# Mutating a minibinder against a DUF3846 protein

The target is the DUF3846 domain-containing protein from Planctomonas sp. JC2975.

Target sequence: MLNGMLVNTEGAMRSVQVDDRNAVTLRWSRQAALGCDYLNVVRMSDGIDCWVDDEGLYRGEFNPVLTVMTDRTRYTSPLLGSGLFLGRIAATGAMASLTGEQIATIWQWWLAASREVTNAPVAV

Starting minibinder: MNAFRLLVRLQRAGASPKEAARILLRNFPDPELRRELAAAKSDREREQVLIEWAWSEYREEKARNGGGSGRRRRRRR

Computed backbone of the complex, before any changes:
Amino acid sequence: MLNGMLVNTEGAMRSVQVDDRNAVTLRWSRQAALGCDYLNVVRMSDGIDCWVDDEGLYRGEFNPVLTVMTDRTRYTSPLLGSGLFLGRIAATGAMASLTGEQIATIWQWWLAASREVTNAPVAV
Amino acid sequence: MNAFRLLVRLQRAGASPKEAARILLRNFPDPELRRELAAAKSDREREQVLIEWAWSEYREEKARNGGGSGRRRRRRR
């Protein structure tokens, strides 16, 4: 099992587990978490990848919190549908569980993005 | 309130793309947005025009506030 973080279109973030027994199960588990048939990835900093619905533009709802979170990369388009954050091992490109430091980084991105979207004070 | 936040609030309140477009144009008059909305042929297209425009406005505002002396981007005709 890989530990990840999911951000839905309403801006809620939660911990999720992805089944990594084999390549087929790993694909199906990510597809199930995102509710999609085709996967794409937005490479973030700090060894973090954000997996998304490759068909989000056709059928997805706008995800403003996720879009602001990913605006710290070269990716400049709006994102639709949920986003699934996982770790990536630079040497192999393999997916990995998020580390505690990566989770804290994602939390910081999420808090900043949530403030931008709602114009509400950030509770820390 | 900026155009991006207004769009998000309208969508969460269940506004249709036509209602959101009317409200956004009233609060943020923009000839390019008006032209693109006039060309939209469905609610899905209208929604996509609004999302792309509001996101572009957000990114331009962020660049002005965070970038200092950089050149403004030329708006698409």
């Amino acid at each position: 099992m890989l530990n990840g973080m999911l951000v839905n279109t309403e801006g809620a973030m939660r911990s999720v587990q992805v089944d990594d027994r084999n390549a087929v199960t790993l694909r199906w588990s990510r597809q199930a978490a995102l509710g999609c048939d085709y996967l794409n990835v937005v490479r973030m900093s700090d060894g973090i990848d954000c997996w998304v619905d490759d068909e989000g533009l056709y059928r997805g709802e706008f995800n403003p919190v996720l879009t602001v979170m990913t605006d710290r990369t070269r990716y400049t388009s709006p994102l639709l549908g949920s986003g699934l954050f996982l770790g990536r091992i630079a040497a192999t490109g393999a997916m990995a569980s998020l580390t505690g430091e990566q989770i804290a980084t994602i939390w910081q991105w999420w808090l900043a993005a949530s403030r931008e979207v709602t114009n509400a004070p950030v509770a820390v | 309130m900026n155009a991006f936040r207004l769009l998000v609030r309208l969508q969460r309140a269940g506004a249709s793309p036509k209602e959101a477009a009317r409200i956004l144009l009233r609060n943020f008059p923009d000839p390019e947005l008006r032209r693109e909305l006039a060309a939209a042929k469905s609610d899905r297209e209208r929604e996509q025009v609004l999302i792309e425009w509001a996101w572009s406005e957000y990114r331009e505002e962020k660049a002005r506030n965070g970038g200092g002396s950089g050149r403004r981007r030329r708006r698409r005709r």

Every structure and binding outcome here comes from a computer prediction, and none has been measured.

Trial 1. With R5N+R9K+R44G, predicted binding is much weaker than for the starting sequence, which remains the working design. The binder's Arg44 hydrogen-bonds to the backbone of target Leu57, Tyr58 and Gly60, and glycine has no side chain to do so. Asn5 still reaches the target backbone but loses Arg5's salt bridge to target Glu116, while position 9 makes no lasting contact either way. The binder also shifts on the target, plausibly because two polar attachments are disturbed together.

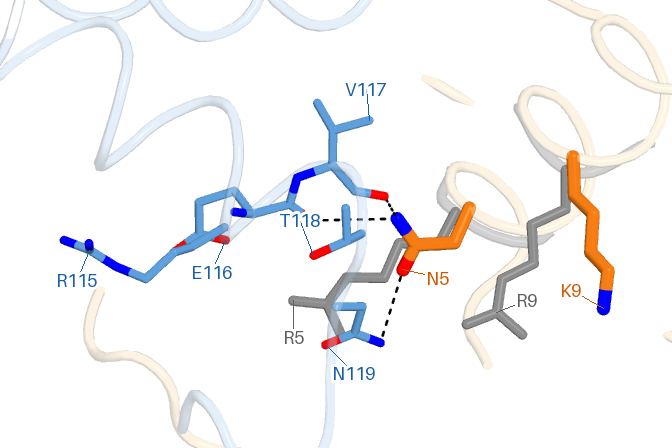
R5N and R9K near target residues Arg115 to Asn119, with old side chains in gray, new ones in orange and the target in blue. In every panel, a dashed line is a polar contact in that particular model; only those that persist from model to model count as bonds in the text.

Trial 2. Q11M+R59S+K62R is predicted to be severely damaging. In the working design, binder Arg59 and Lys62 both form salt bridges with target Asp71, and Gln11 just grazes target Phe62. The variant cannot be placed reliably, so its contacts are unknown. Losing a positive charge beside Asp71 is one possible cause.

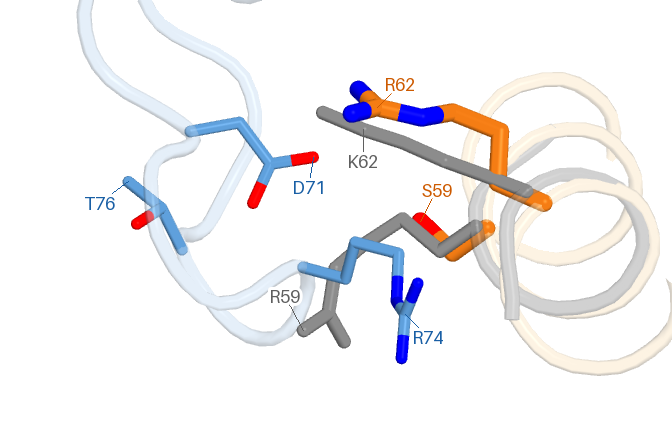
R59S and K62R with target Asp71, Arg74 and Thr76.

Trial 3. V8L+R12L+Y58K sharply decreases predicted affinity. Beforehand, binder Val8 rests on target Pro64, Arg12 hydrogen-bonds to the backbone of target Glu10, and binder Tyr58 lies against target Val68 while bonding to Glu116. Leucine's side chain cannot donate a hydrogen bond, and lysine lacks tyrosine's flat ring. With no dependable model of the new complex, either loss is only a candidate explanation.

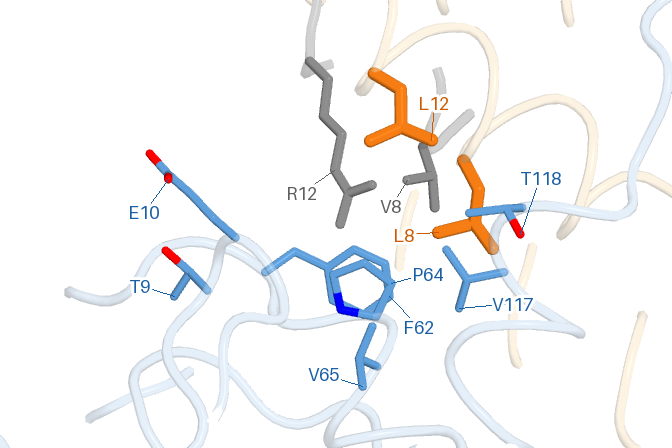
V8L and R12L among target residues including Glu10, Pro64 and Val117.

Trial 4. Under V8I+E52F+W55Q, predicted binding is greatly reduced, and the binder's placement becomes uncertain. Its Trp55 normally spreads across target Thr67, Val68, Asp71 and Pro78 and hydrogen-bonds to the backbone of Thr76. Glutamine could hardly cover the same surface, which makes it a likely culprit, although the mutations beside target Pro64 and Pro78 come with it.

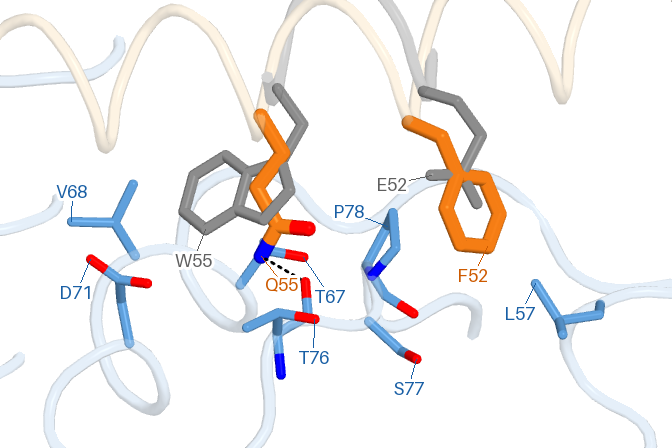
W55Q and E52F with target Leu57, Thr67, Val68, Asp71 and Pro78.

Trial 5. E52R is predicted to be tolerated, and the working design stays as it is. Binder Glu52 leans on target Pro78, whereas arginine finds no stable partner. Since reversing the charge makes so little difference, the glutamate probably contributes little.

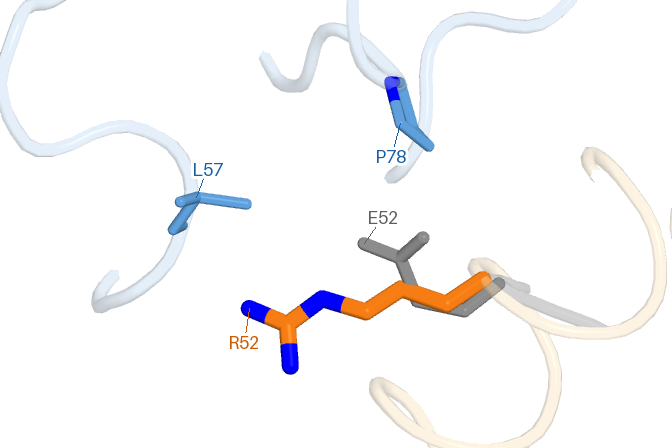
E52R beside target Leu57 and Pro78.

Trial 6. E52F increases predicted affinity and enters the working design. The binder's new phenylalanine keeps the contact with target Pro78 and adds one with target Leu57. Both are nonpolar, so an aromatic ring likely suits them better than a charged group does. This also suggests that E52F was not, by itself, the trouble in trial 4.

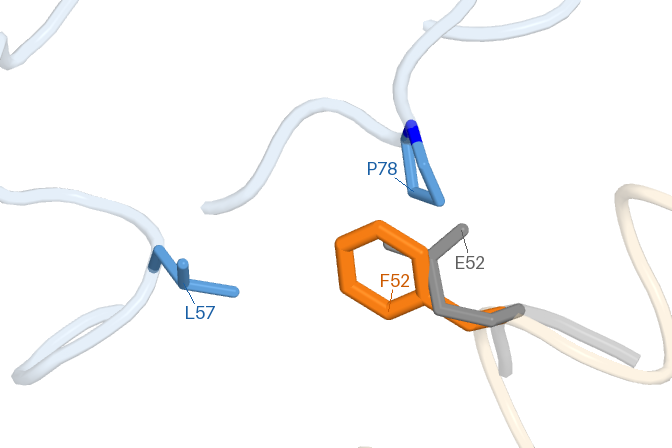
E52F beside target Leu57 and Pro78.

Trial 7. R71P leaves predicted binding unchanged and is not kept. Position 71 lies in the binder's loop-like tail, where neither arginine nor proline holds on to the target. That probably explains why removing a charge and restricting the backbone has so little effect.

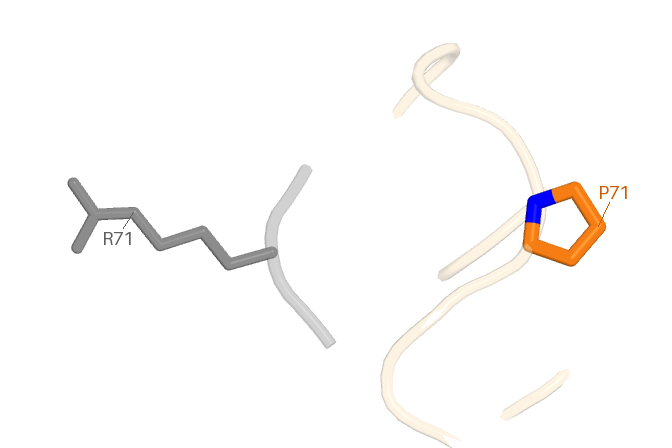
R71P, with the old binder laid onto the new pose and no target residue near enough to draw.

Trial 8. For R59K+R71P+R72Y, predicted binding is about the same, so the working design does not change. Binder Lys59 gives up arginine's contact with target Thr76, but it lies against Asp71 and preserves that salt bridge. Either positive side chain seems able to serve here. The two tail positions remain free of lasting target contacts.

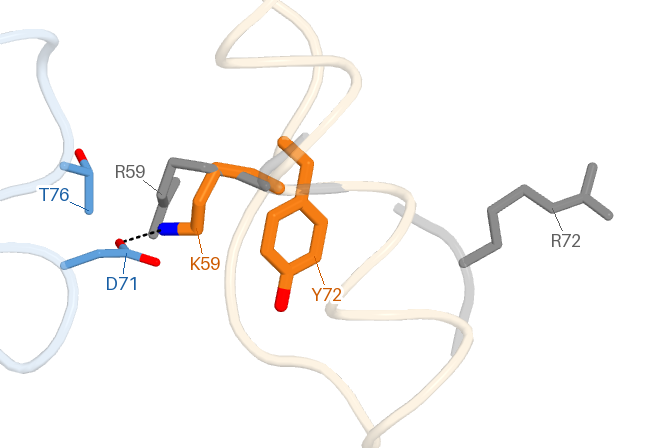
R59K and R72Y, shown with target Asp71 and Thr76.

Trial 9. I51W+F52V+Y58L makes predicted binding far weaker, with no trustworthy bound arrangement. The original binder residues all cover nonpolar parts of the target: Ile51 sits on Phe62 and Pro78, Phe52 on Leu57 and Pro78, and Tyr58 on Val68. Tryptophan may crowd the first site while the smaller replacements underfill the others.

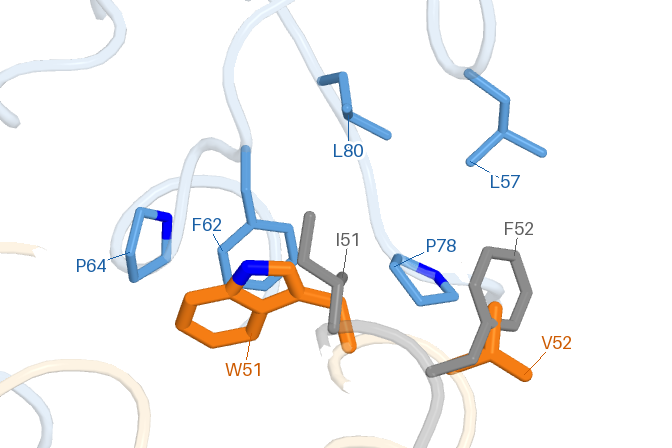
I51W and F52V with target Leu57, Phe62, Pro64, Pro78 and Leu80.

Trial 10. With V8E+R12Q+I51Q, predicted affinity decreases steeply. Binder Val8 and Ile51 normally meet the target's nonpolar Pro64, Phe62 and Pro78, and Arg12 reaches the backbone of target Glu10. The new contacts cannot be modelled with confidence, but burying charged or polar groups is generally costly when nothing replaces their bonds to water.

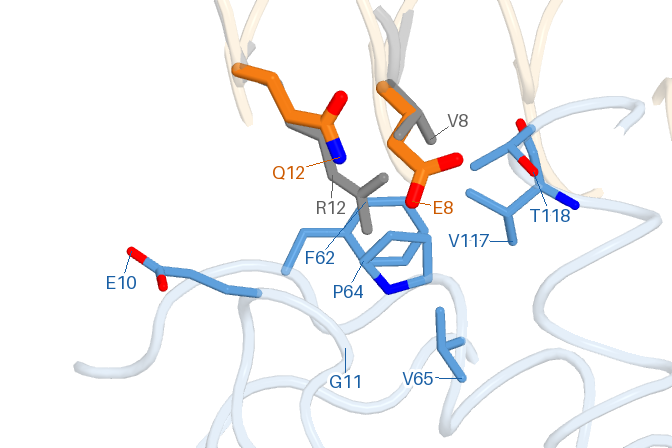
R12Q and V8E near target Glu10, Phe62, Pro64 and Val117, with the variant laid onto the earlier design's pose.

Trial 11. R5K+Q11M+R44I is predicted to be highly damaging. Binder Ile44 loses arginine's hydrogen bonds to the backbone of target Leu57 and Gly60. Lys5 touches target Glu116 without Arg5's bonds to that residue and Asn119, and binder Phe4 slips off target Val117. New contacts from binder Met11 to target Phe62 and from binder Tyr58 to target Glu116 apparently cannot compensate. As in trial 1, positions 5 and 44 change together, so their effects cannot be separated.

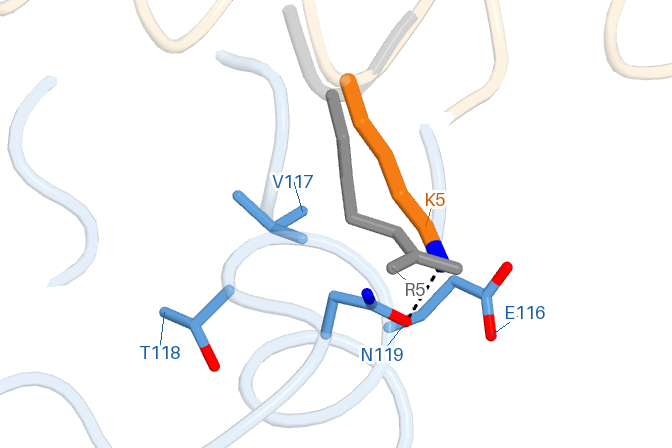
R5K beside target Glu116, Val117, Thr118 and Asn119.

Trial 12. Q48A+F52I+K62R strongly reduces predicted binding. Binder Ala48 lacks glutamine's hydrogen bond to the backbone of target Leu57, and Ile52 reaches Leu57 but no longer Pro78. Binder Arg62, though still positive, leaves target Asp71 and only brushes Glu116. Any of these losses may matter, and the last shows that keeping a charge does not guarantee keeping a salt bridge.

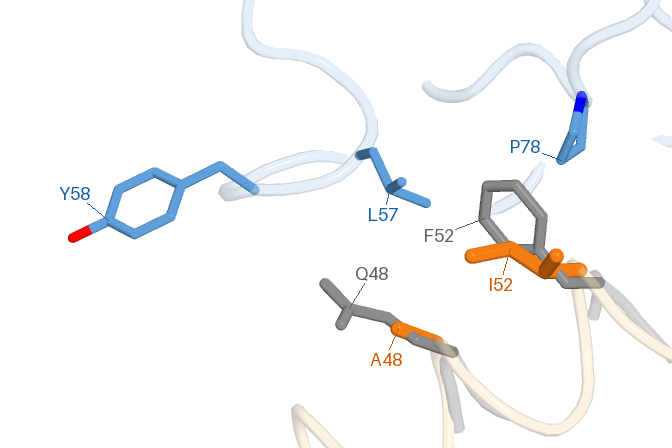
F52I and Q48A with target Leu57, Tyr58 and Pro78.

Trial 13. R12K+R44K+Q48I is predicted to be advantageous, and all three mutations join the working design. Binder Lys44 retains the contact with target Tyr58 and the backbone bond to Gly60, but drops the bond to Leu57. Lys12 lets go of target Glu10, and Ile48 trades its predecessor's hydrogen bond for light contact with target Leu57 and Leu80. Elsewhere, binder Tyr58 settles against target Glu116. With several hydrogen bonds gone, the contacts do not readily explain the gain.

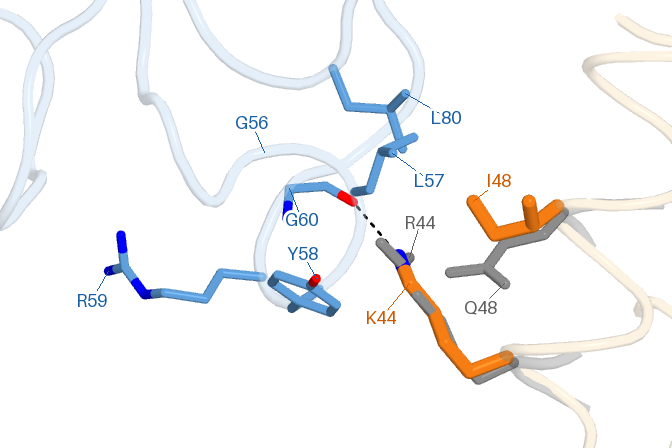
R44K and Q48I with target Gly56 to Gly60 and Leu80.

Trial 14. After F52M+R59L+K62N, predicted binding is much weaker. Neither Leu59 nor Asn62 of the binder engages the target, leaving its Asp71 without those salt bridges. Met52 keeps target Pro78 but loses Leu57, and binder Tyr58 loses its hydrogen bond to target Glu116. Together with trials 2 and 12, this points to a role for charge pairing at Asp71, though none tests it alone.

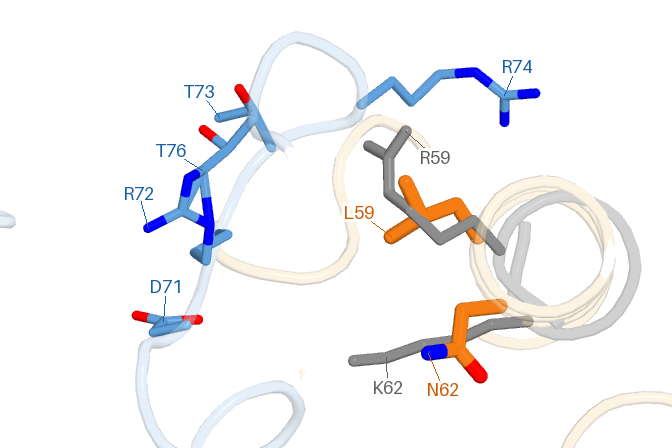
R59L and K62N with target Asp71, Arg72, Thr73, Arg74 and Thr76.

Trial 15. V8R+I51V+F52H brings a large decrease in predicted affinity, and the model gives no clear position for the binder. A long, charged arginine may fit poorly where binder Val8 meets target Pro64. Shortening Ile51 could also loosen its hold on target Phe62 and Pro78, just as the neighboring ring at binder position 52 becomes more polar.

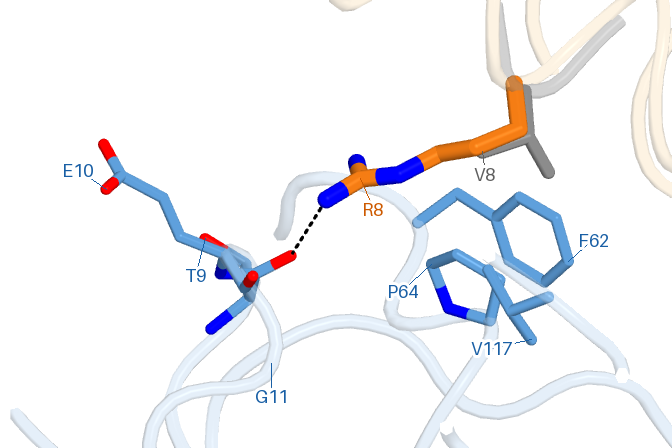
V8R among target residues including Glu10, Phe62, Pro64 and Val117.

Trial 16. With K44R+R59K+R72Y, predicted binding is stronger, and this variant becomes the working design. The restored binder Arg44 hydrogen-bonds to the backbone of target Gly56, Leu57, Tyr58 and Gly60, where lysine bonded only to Gly60, and it rests against target Arg59. The binder's own Lys59 keeps the salt bridge to target Asp71 and adds a backbone bond to Thr73, while Tyr72 stays unengaged. Arginine's broad, branched tip suits a cluster of backbone oxygens, and the other two mutations were part of a neutral set in trial 8. That hints at K44R, but the earlier test used a different background and does not isolate it.

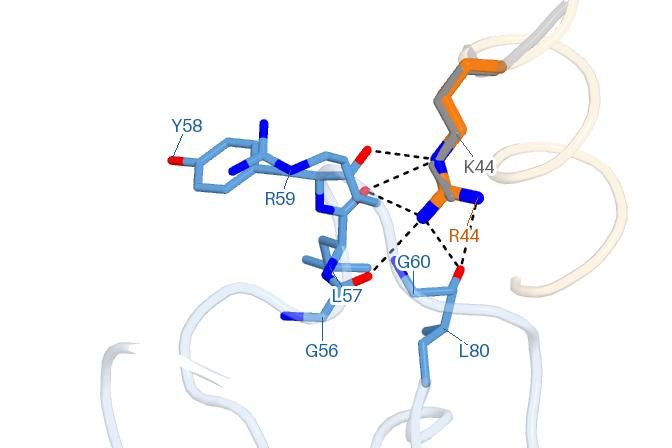
K44R with target Gly56 to Gly60 and Leu80.

Trial 17. R5Q+F52H+G68L is predicted to be tolerated, but is not carried forward. Binder Gln5 keeps the backbone bond to target Glu116 and the contact with Asn119, suggesting that Arg5's salt bridge is dispensable. His52 stays on target Pro78 without reaching Leu57, so a flat ring may be enough there. Binder position 68 has no lasting contact before or after. In hindsight, F52H looks a less likely cause of the drop in trial 15.

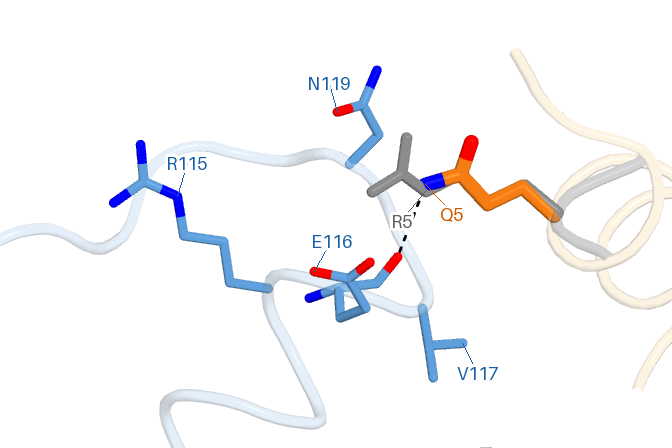
R5Q beside target Arg115, Glu116, Val117 and Asn119.

Trial 18. On making F4L, predicted binding is essentially unchanged, and the working design keeps Phe4. That ring spans target Phe62, Pro64, Val68 and Val117, while leucine meets only Phe62. Binder Arg5 meanwhile gains contact with target Val117 and hydrogen bonds to Asn119 and the Arg115 backbone, which may offset the loss.

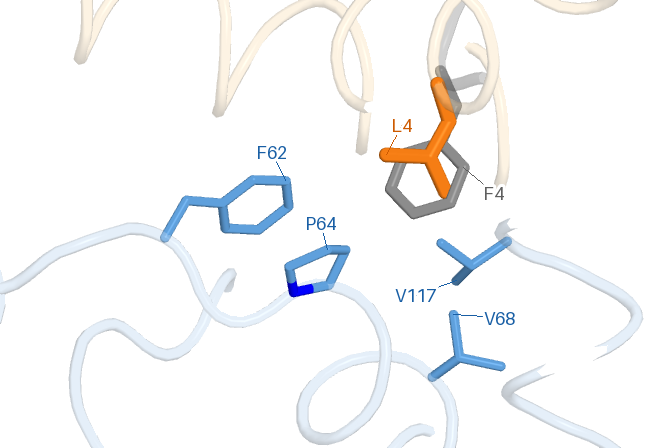
F4L with target Phe62, Pro64, Val68 and Val117.

Trial 19. F52S reduces predicted binding and is set aside. The binder's small, polar serine only skims target Pro78, where phenylalanine covers both Pro78 and Leu57. As a single mutation, it supports the reading from trial 6 that this patch favors a broad ring.

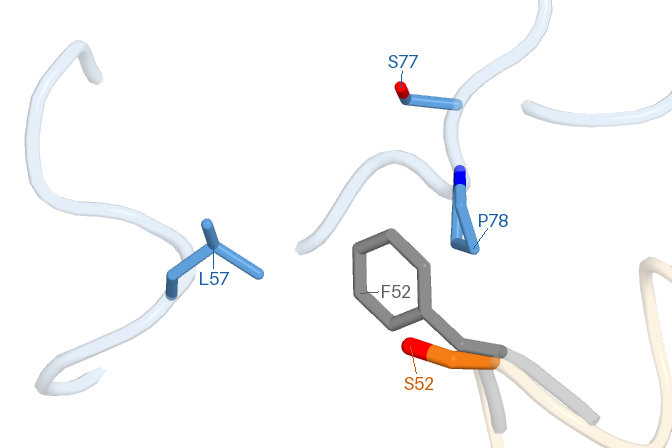
F52S beside target Leu57, Ser77 and Pro78.

The best design overall is the one from trial 16, with a confidently modelled interface and far stronger predicted binding than the start. It carries R12K+Q48I+E52F+R59K+R72Y, position 44 having returned to arginine.

Final sequence: MNAFRLLVRLQKAGASPKEAARILLRNFPDPELRRELAAAKSDREREIVLIFWAWSEYKEEKARNGGGSGRYRRRRR

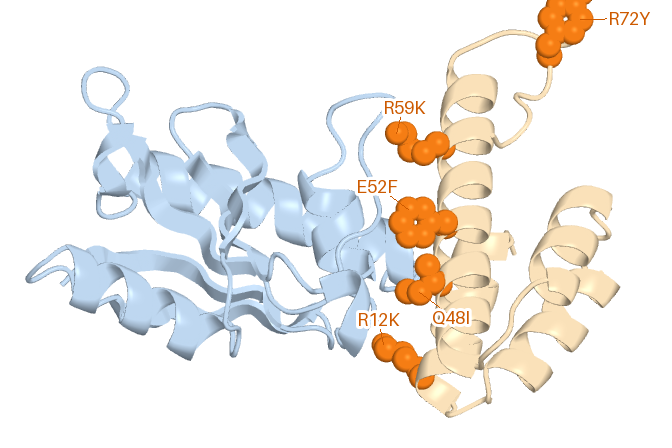
The whole final complex, with the target in pale blue, the binder in pale orange and the side chains that differ from the start as orange spheres.

For this target, the predictions favor a nonpolar core flanked by polar attachments. On the binder's fourth helix, that means aliphatic Ile51 against target Phe62 and Pro78, an aromatic residue at 52 over Pro78 and Leu57, and the large Trp55 across Thr67, Val68, Asp71 and Pro78. Phenylalanine at 52 has the clearest support, because single mutations test it. On the first helix, Phe4 and compact Val8 extend the core over target Pro64 and Val117, with leucine tolerated at position 4.

Around that core, the predictions favor arginine at binder position 44 to bond with the target backbone from Gly56 to Gly60. They also favor lysine or arginine at 59 and lysine at 62 to pair with target Asp71. Binder position 5 appears to accept arginine or glutamine as a donor to the backbone of target Glu116, and the tail positions tried show little sign of mattering.

The changes to avoid are serine at binder position 52, charged residues at 8, replacing Ile51, Trp55 or Tyr58, removing the hydrogen-bonding side chain at 44, and breaking the salt bridges to target Asp71. All but the first rest on trials with several mutations, so the predictions count against those combinations more firmly than against any one substitution.